Researcher: The surface this nanobody covers on its target, a DUF5655 domain-containing protein from Sphaerochaeta, is made of strands, a helical stretch and nearby loops.

The target sequence is: MEADDFFSGYPQAKNLFEEIMYKISYLGAIRLEISKSQISLIGQSTFAYFWIPSRYLKGKSVAPLVLSIPLSYHDETVPWKEVTKIQEHWFMHHLEIWEKTSFTNSVLSVLATAFTGGKPIEK

The starting nanobody, numbered sequentially along its chain, is: QVQLVESGGGLVQPGGSLRLSCAASGFTLDKFTMGWFRQDPGKEREFVAALLWSGGSTAYADSVKGRFTISRDNAKNTLYLQMNNPKPEDTAVYYCARSDLDFLVKRREYYEYWGQGTQVTVSS

Co-folded model of the target and the binder:
Amino acid sequence: MEADDFFSGYPQAKNLFEEIMYKISYLGAIRLEISKSQISLIGQSTFAYFWIPSRYLKGKSVAPLVLSIPLSYHDETVPWKEVTKIQEHWFMHHLEIWEKTSFTNSVLSVLATAFTGGKPIEK
Amino acid sequence: QVQLVESGGGLVQPGGSLRLSCAASGFTLDKFTMGWFRQDPGKEREFVAALLWSGGSTAYADSVKGRFTISRDNAKNTLYLQMNNPKPEDTAVYYCARSDLDFLVKRREYYEYWGQGTQVTVSS
Repeated sequence: MEADDFFSGYPQAKNLFEEIMYKISYLGAIRLEISKSQISLIGQSTFAYFWIPSRYLKGKSVAPLVLSIPLSYHDETVPWKEVTKIQEHWFMHHLEIWEKTSFTNSVLSVLATAFTGGKPIEK
Repeated sequence: QVQLVESGGGLVQPGGSLRLSCAASGFTLDKFTMGWFRQDPGKEREFVAALLWSGGSTAYADSVKGRFTISRDNAKNTLYLQMNNPKPEDTAVYYCARSDLDFLVKRREYYEYWGQGTQVTVSS
């Protein structure tokens, strides 16, 4: 599945995704793995995920895009919507992306850390 | 082909116990976030419990916390719901579900595969 297919019918989510991908392009090579439910960003291993909650929650005011970042620690520099334990010493951090200003320097710094740091267990 | 088959439902007395099973085929159960939902007649399916793909995290509806436990047996590719101290309000059809998202999710809309359901009746 290609990114254009994933974002079909969700132009706002697509615009936000393209903005963040542009902002993190300096990190190096990033491969995308795209399912019908999520986009996985892969450096040495998966370091971030994007998904579209409005695909499921029609008629409700929900964020157009969610960014999810697995880290070996509980980050407190970003106002995450939710942080959940994935496994021993691994935490998934979820950020609602309502607009391009959601991509703060703190968010970009966490993405850089996830790109270069330890990675969660993959499927 | 993904299939989920619930079993173990039936009549149970208040204060008793019952274990529901969900046999999964067509996929490896420990690669996916799994959930239990239940449905009263004329109502939407409501969240009961979820187990993260890694097995390291669970979530429960407030109404069942401390009484119900979600678990799995990877060797049998089977998901379980242990129902302790059931109450009449727990009477419902119980459904097993699979989400393709790598997160704990509580909304039925985030689950894409469902079993046929198993009836649990708690006598009054």

How do they meet?

Modeller: The binder's CDR3 loop lays Leu101, Phe103 and Tyr110 across a largely aromatic target patch that includes Tyr49, Trp51, Tyr56 and Leu57, while CDR2 touches target Ile86 and Ile121. Every structure here, and every gain, loss or lack of change, is computed rather than measured.

Researcher: What happens in the first round, with the binder mutation Glu109 to Tyr in CDR3?

Modeller: Predicted affinity is lower than for the starting design. Glu109 rests against target Tyr56 and Leu57. An aromatic ring might seem suited to those neighbours, but the variant cannot be placed reliably on the target, so its contacts offer no explanation.

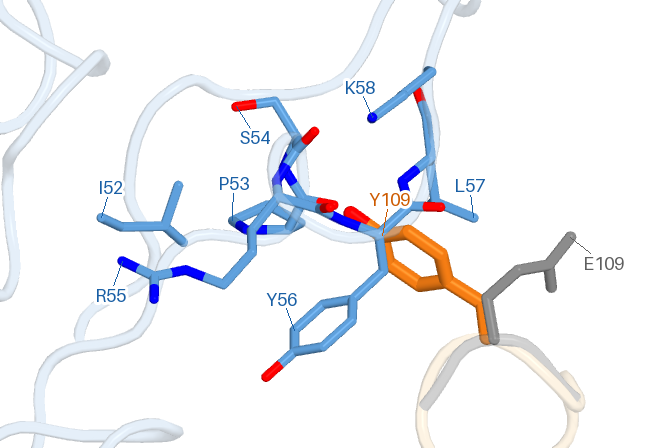
Glu109 to Tyr is overlaid on the earlier pose, with the old side chain gray, the new one orange and target residues, including Tyr56 and Leu57, blue. Each close-up shows one of several predicted models, with close polar atoms joined by dashes; only those that persist from model to model count as bonds in the text.

Researcher: What about Ser57 to Gln, in CDR2?

Modeller: That gives lower predicted affinity. The serine only grazes target Lys85, and the glutamine variant has no dependable binding arrangement. A longer side chain may be hard to fit beside that strand.

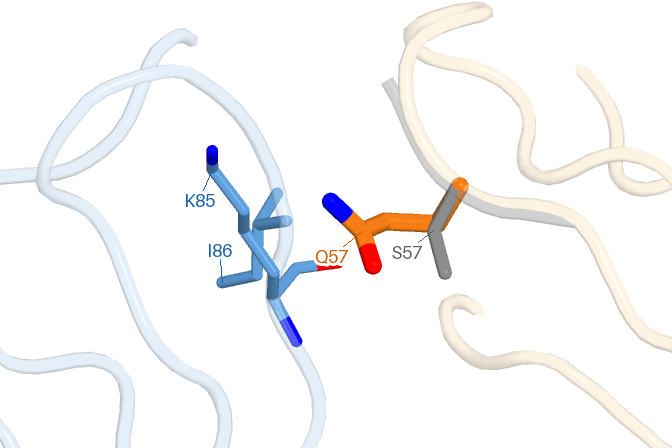
Ser57 to Gln is superimposed on the earlier pose beside target Lys85 and Ile86.

Researcher: And Ser54 to Asp, in the same loop?

Modeller: Again, predicted affinity is lower. Ser54 lightly touches target Ile86 and Gln87. Aspartate would bring extra bulk and a negative charge near a hydrophobic side chain, a possible cost, although the variant's position is uncertain.

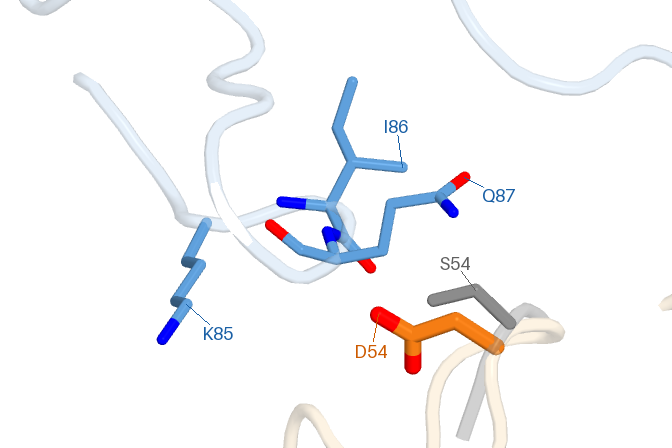
Ser54 to Asp is laid onto the earlier pose near target Lys85, Ile86 and Gln87.

Researcher: How does Ser54 to Ile fare?

Modeller: It too has lower predicted affinity, so the starting design remains the running best. Isoleucine could in principle pair with target Ile86, but no trustworthy pose emerges. With both a charged and a hydrophobic replacement losing, serine's small size or its hydroxyl may be what matters.

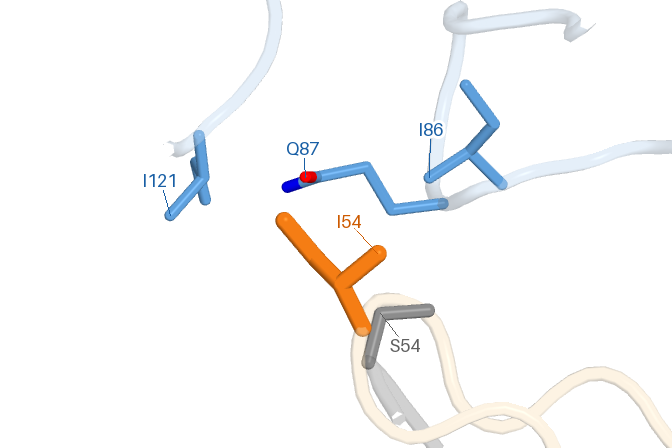
Ser54 to Ile is placed on the earlier pose with target Ile86, Gln87 and Ile121.

Researcher: What does Asp102 to Ser do in CDR3?

Modeller: Predicted affinity is higher, and this becomes the running best. Asp102 hydrogen-bonds to target Gln38 through its backbone and side chain, and forms a salt bridge with target Lys123. Serine keeps the bonds to Gln38 and gives up the bridge. Charged groups pay a price for shedding water, so a compact, neutral residue may hold Gln38 more cheaply.

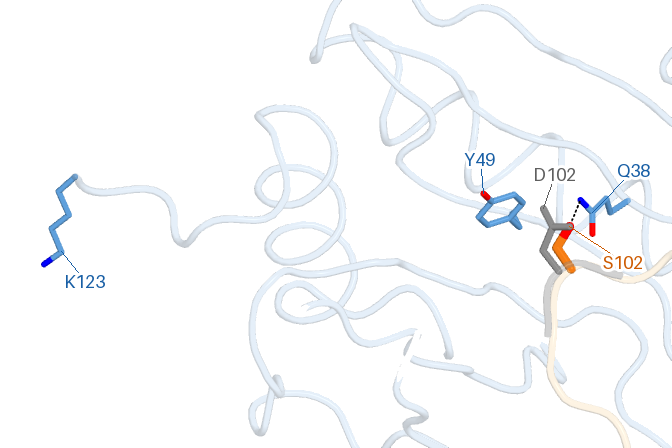
Asp102 to Ser is shown with target Gln38, Tyr49 and Lys123.

Researcher: What follows from Tyr110 to Phe, further along CDR3?

Modeller: The result is lower predicted affinity, so tyrosine stays. It lies against target Trp51, Tyr56 and Leu57, whereas phenylalanine, lacking the hydroxyl, loses touch with Trp51 here. The hydroxyl may help seat the binder.

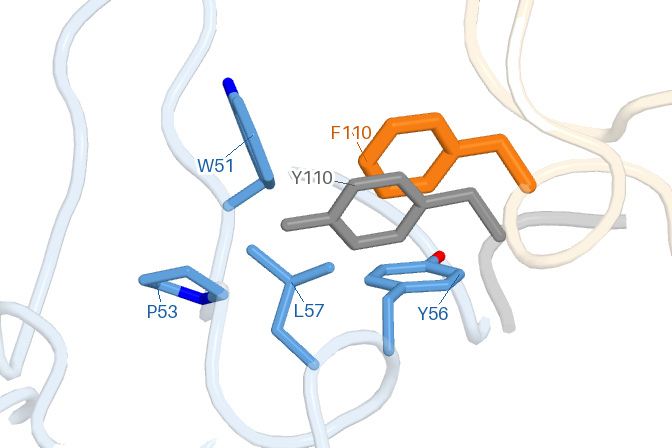
Tyr110 to Phe appears among target Trp51, Pro53, Tyr56 and Leu57.

Researcher: And the CDR3 mutation Ser99 to Thr?

Modeller: This round yields higher predicted affinity, and Thr99 joins Ser102 in the running best. Neither serine nor threonine at 99 touches the target consistently. Elsewhere, binder Ser57 gains a hydrogen bond to the backbone of target Lys85, while binder Trp53 loses a contact with target Ile86. The added methyl group may act indirectly by shaping the loop, but the contacts do not settle it.

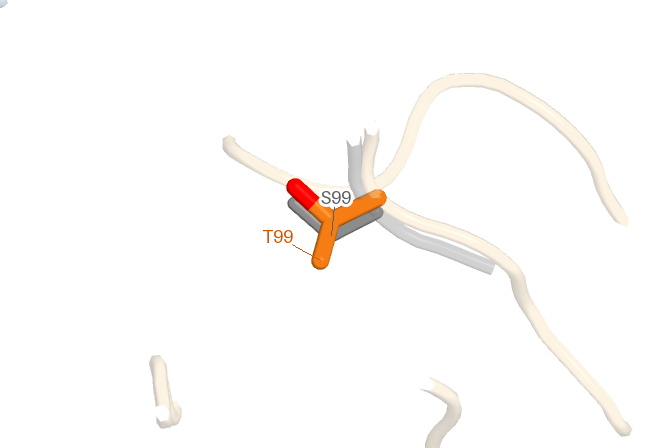
Ser99 to Thr is shown with no target residue near enough to draw.

Researcher: How about Leu52 to Ala, in CDR2?

Modeller: Predicted affinity comes out lower. Leucine leans on target Ile86, while alanine makes no lasting contact. Its methyl group is probably too short to cover that hydrophobic side chain, and Leu52 is retained.

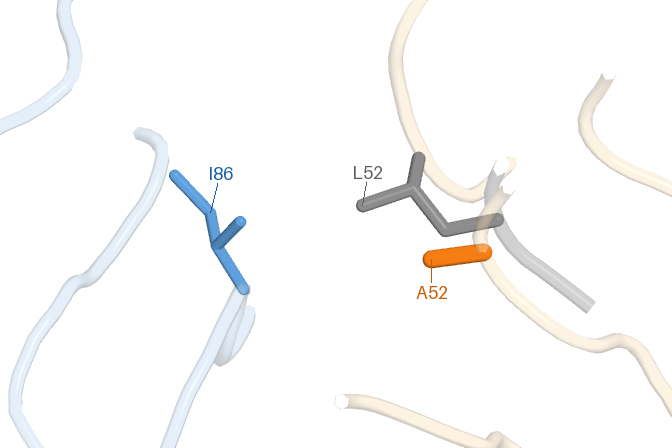
Leu52 to Ala is drawn beside target Ile86.

Researcher: What if Ser102 goes back to Asp, now that Thr99 is present?

Modeller: The reversal has lower predicted affinity. Aspartate restores the salt bridge with target Lys123, binder Lys31 also engages that lysine, and binder Trp53 regains target Ile86. However, position 102 loses its backbone hydrogen bond to target Gln38 and its contact with target Tyr49. Serine stays, preferred in both backgrounds despite aspartate's charge pairing.

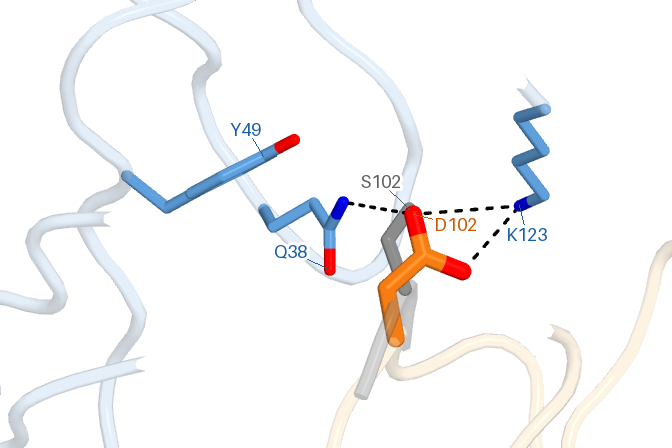
Ser102 to Asp is pictured with target Gln38, Tyr49 and Lys123.

Researcher: What comes of Gly56 to Gln, in CDR2?

Modeller: Predicted affinity is higher, and the mutation is carried forward with Thr99 and Ser102. Glycine scarcely reaches target Ile86 and Gln87. Glutamine lies along Gln87 and hydrogen-bonds to the backbone of target Glu88, while binder Trp53 gains contacts with target Ile86, Ile121 and Glu122. A long side chain ending in an amide plausibly fastens CDR2 to this strand.

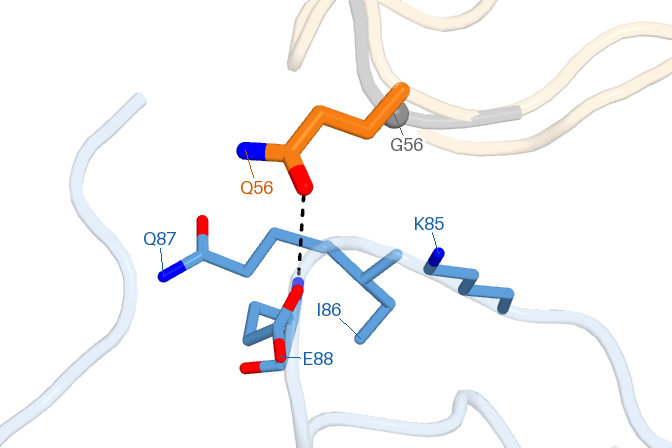
Gly56 to Gln is shown along target Lys85 through Glu88, with the old binder laid onto the new pose.

Researcher: And Leu104 to Phe, in CDR3?

Modeller: Here predicted affinity is far lower. Leucine has no persistent target contact, and phenylalanine reaches target Ile86. But binder Gln56 loses its bond to target Glu88, binder Ser57 stops resting on target Lys85, and binder Leu101 leaves target Tyr56. The larger ring appears to make its own contact at the expense of others.

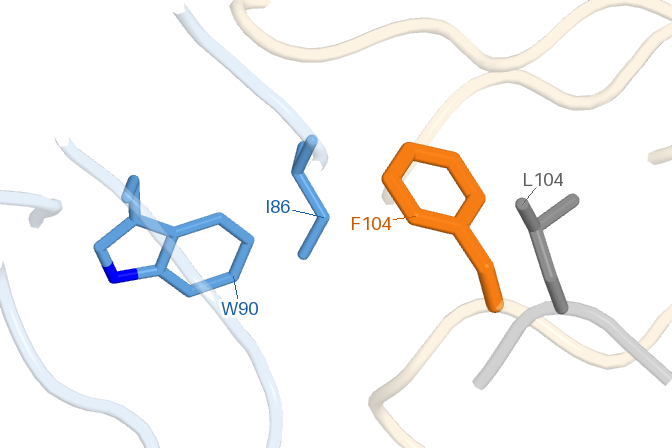
Leu104 to Phe appears with target Ile86 and Trp90.

Researcher: How does Tyr110 to Phe behave in the current running best?

Modeller: Its predicted affinity is much lower. This time either ring touches target Trp51, Tyr56 and Leu57, so the lost Trp51 contact cannot explain both rounds. The losses lie in CDR2, where Trp53 leaves target Ile86, Gln56 loses its bond to target Glu88, and Ser57 no longer lies against target Lys85. That suggests the hydroxyl influences how the whole binder sits, though the contacts do not show how.

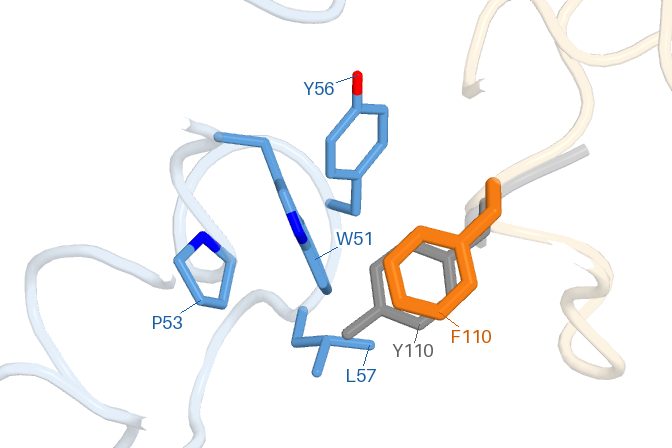
Tyr110 to Phe is drawn against target Trp51, Pro53, Tyr56 and Leu57.

Researcher: What about Ser54 to Lys, in CDR2?

Modeller: Far lower predicted affinity results. In the running best, Ser54 nestles against target Ile86 and hydrogen-bonds to its backbone. Lysine holds no stable contact, and neighbouring binder Trp53 loses target Ile86, Glu122 and Lys123, although binder Glu112 picks up target Tyr56. Taken with aspartate and isoleucine, this points to a site suited to a small hydroxyl side chain.

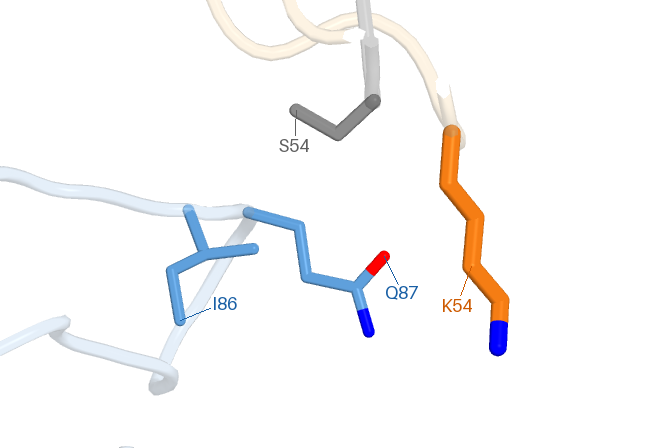
Ser54 to Lys is shown next to target Ile86 and Gln87.

Researcher: What is the effect of Arg107 to Trp, in CDR3?

Modeller: Predicted affinity is lower by a wide margin. Arginine touches target Leu57 but sits near target Lys60, another positive charge. Tryptophan would remove that repulsion, yet the variant has no reliable pose. Perhaps this spot needs a flexible side chain more than a rigid ring.

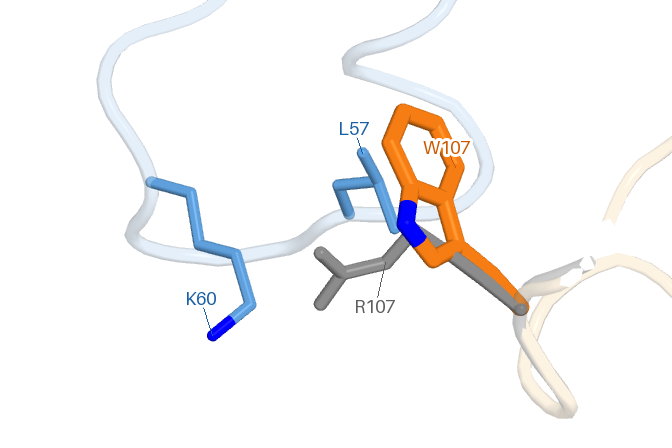
Arg107 to Trp is overlaid on the earlier pose near target Leu57 and Lys60.

Researcher: And Ser102 to Asn, in the same loop?

Modeller: Asparagine gives lower predicted affinity. Serine by now hydrogen-bonds to target Gln38 and Lys123. Asparagine touches Gln38 but keeps only the backbone bond to it, and binder Trp53 loses target Ile121. Since asparagine is neutral and about as large as aspartate, serine's advantage probably involves size and geometry, beyond any effect of charge.

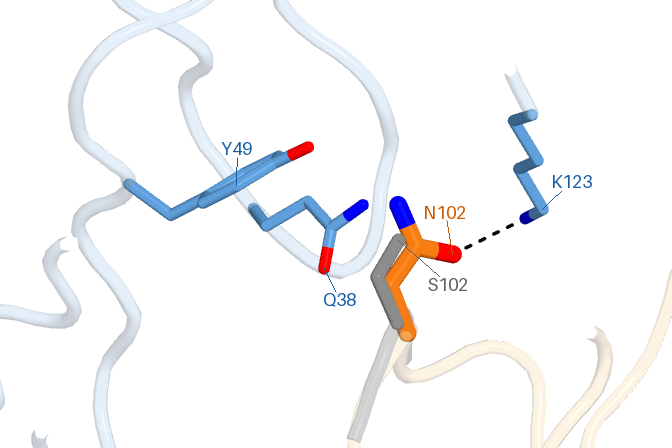
Ser102 to Asn appears beside target Gln38, Tyr49 and Lys123.

Researcher: How does Asp100 to Arg, also in CDR3, turn out?

Modeller: Predicted affinity is much lower, and the running best is unchanged. Aspartate just brushes target Ser37, Gln38 and Lys123. With arginine the binder adopts a different pose, in which the new side chain meets target Tyr22 and hydrogen-bonds to target Ser25. A long, positive residue near Lys123 may disfavor the original arrangement.

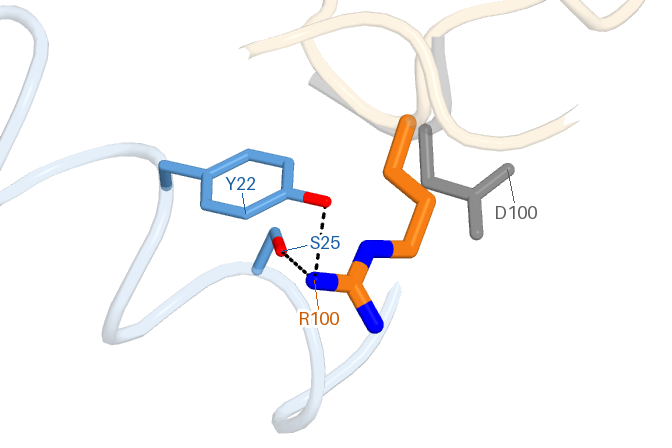
Asp100 to Arg is shown with target Tyr22 and Ser25, with the old binder laid onto the new pose.

Researcher: Which design is best overall?

Modeller: The one combining Gly56 to Gln, Ser99 to Thr and Asp102 to Ser. Its predicted affinity is far higher than the starting design's, and its interface is modelled with confidence.

Its sequence is: QVQLVESGGGLVQPGGSLRLSCAASGFTLDKFTMGWFRQDPGKEREFVAALLWSGQSTAYADSVKGRFTISRDNAKNTLYLQMNNPKPEDTAVYYCARTDLSFLVKRREYYEYWGQGTQVTVSS

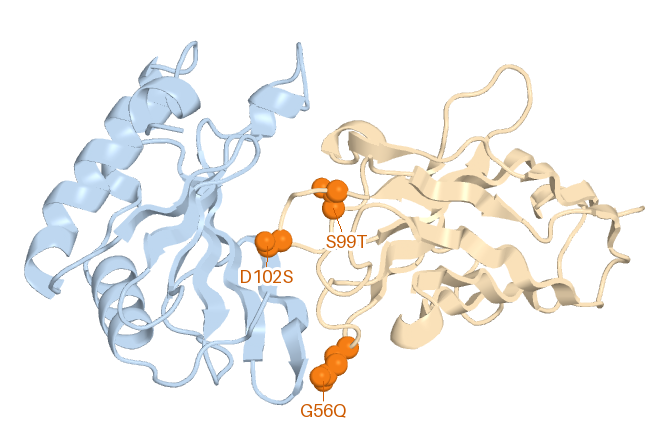
The whole final complex shows the target in pale blue and the binder in pale orange, with the changed side chains Gln56, Thr99 and Ser102 as orange spheres.

Researcher: So what does this target want from a binder?

Modeller: The predictions favor hydrophobic and aromatic cover around target Trp51, supplied by binder Leu101, Phe103 and Tyr110, with tyrosine preferred to phenylalanine at 110. Phe103 also reaches target Tyr49, Ser68, Met92 and His94, though it and Leu101 are never mutated, so their importance is inferred from contacts. Facing target Gln38 and Lys123, a small hydrogen-bonding serine is favored at binder 102, and threonine at 99 seems to help indirectly.

Along the target strand from Lys85 to Glu88, the favored CDR2 offers hydrophobic bulk from Leu52 and Trp53, and hydrogen bonds to the target backbone from small Ser54 and Ser57 and the longer Gln56.

On the binder, the predictions argue against enlarging the serines at 54, 57 and 102, shortening Leu52, placing arginine at 100, or introducing the aromatic rings tried at 104, 107 and 109. They favor side chains that let CDR2 and CDR3 stay seated together over those that add a local contact while loosening the rest.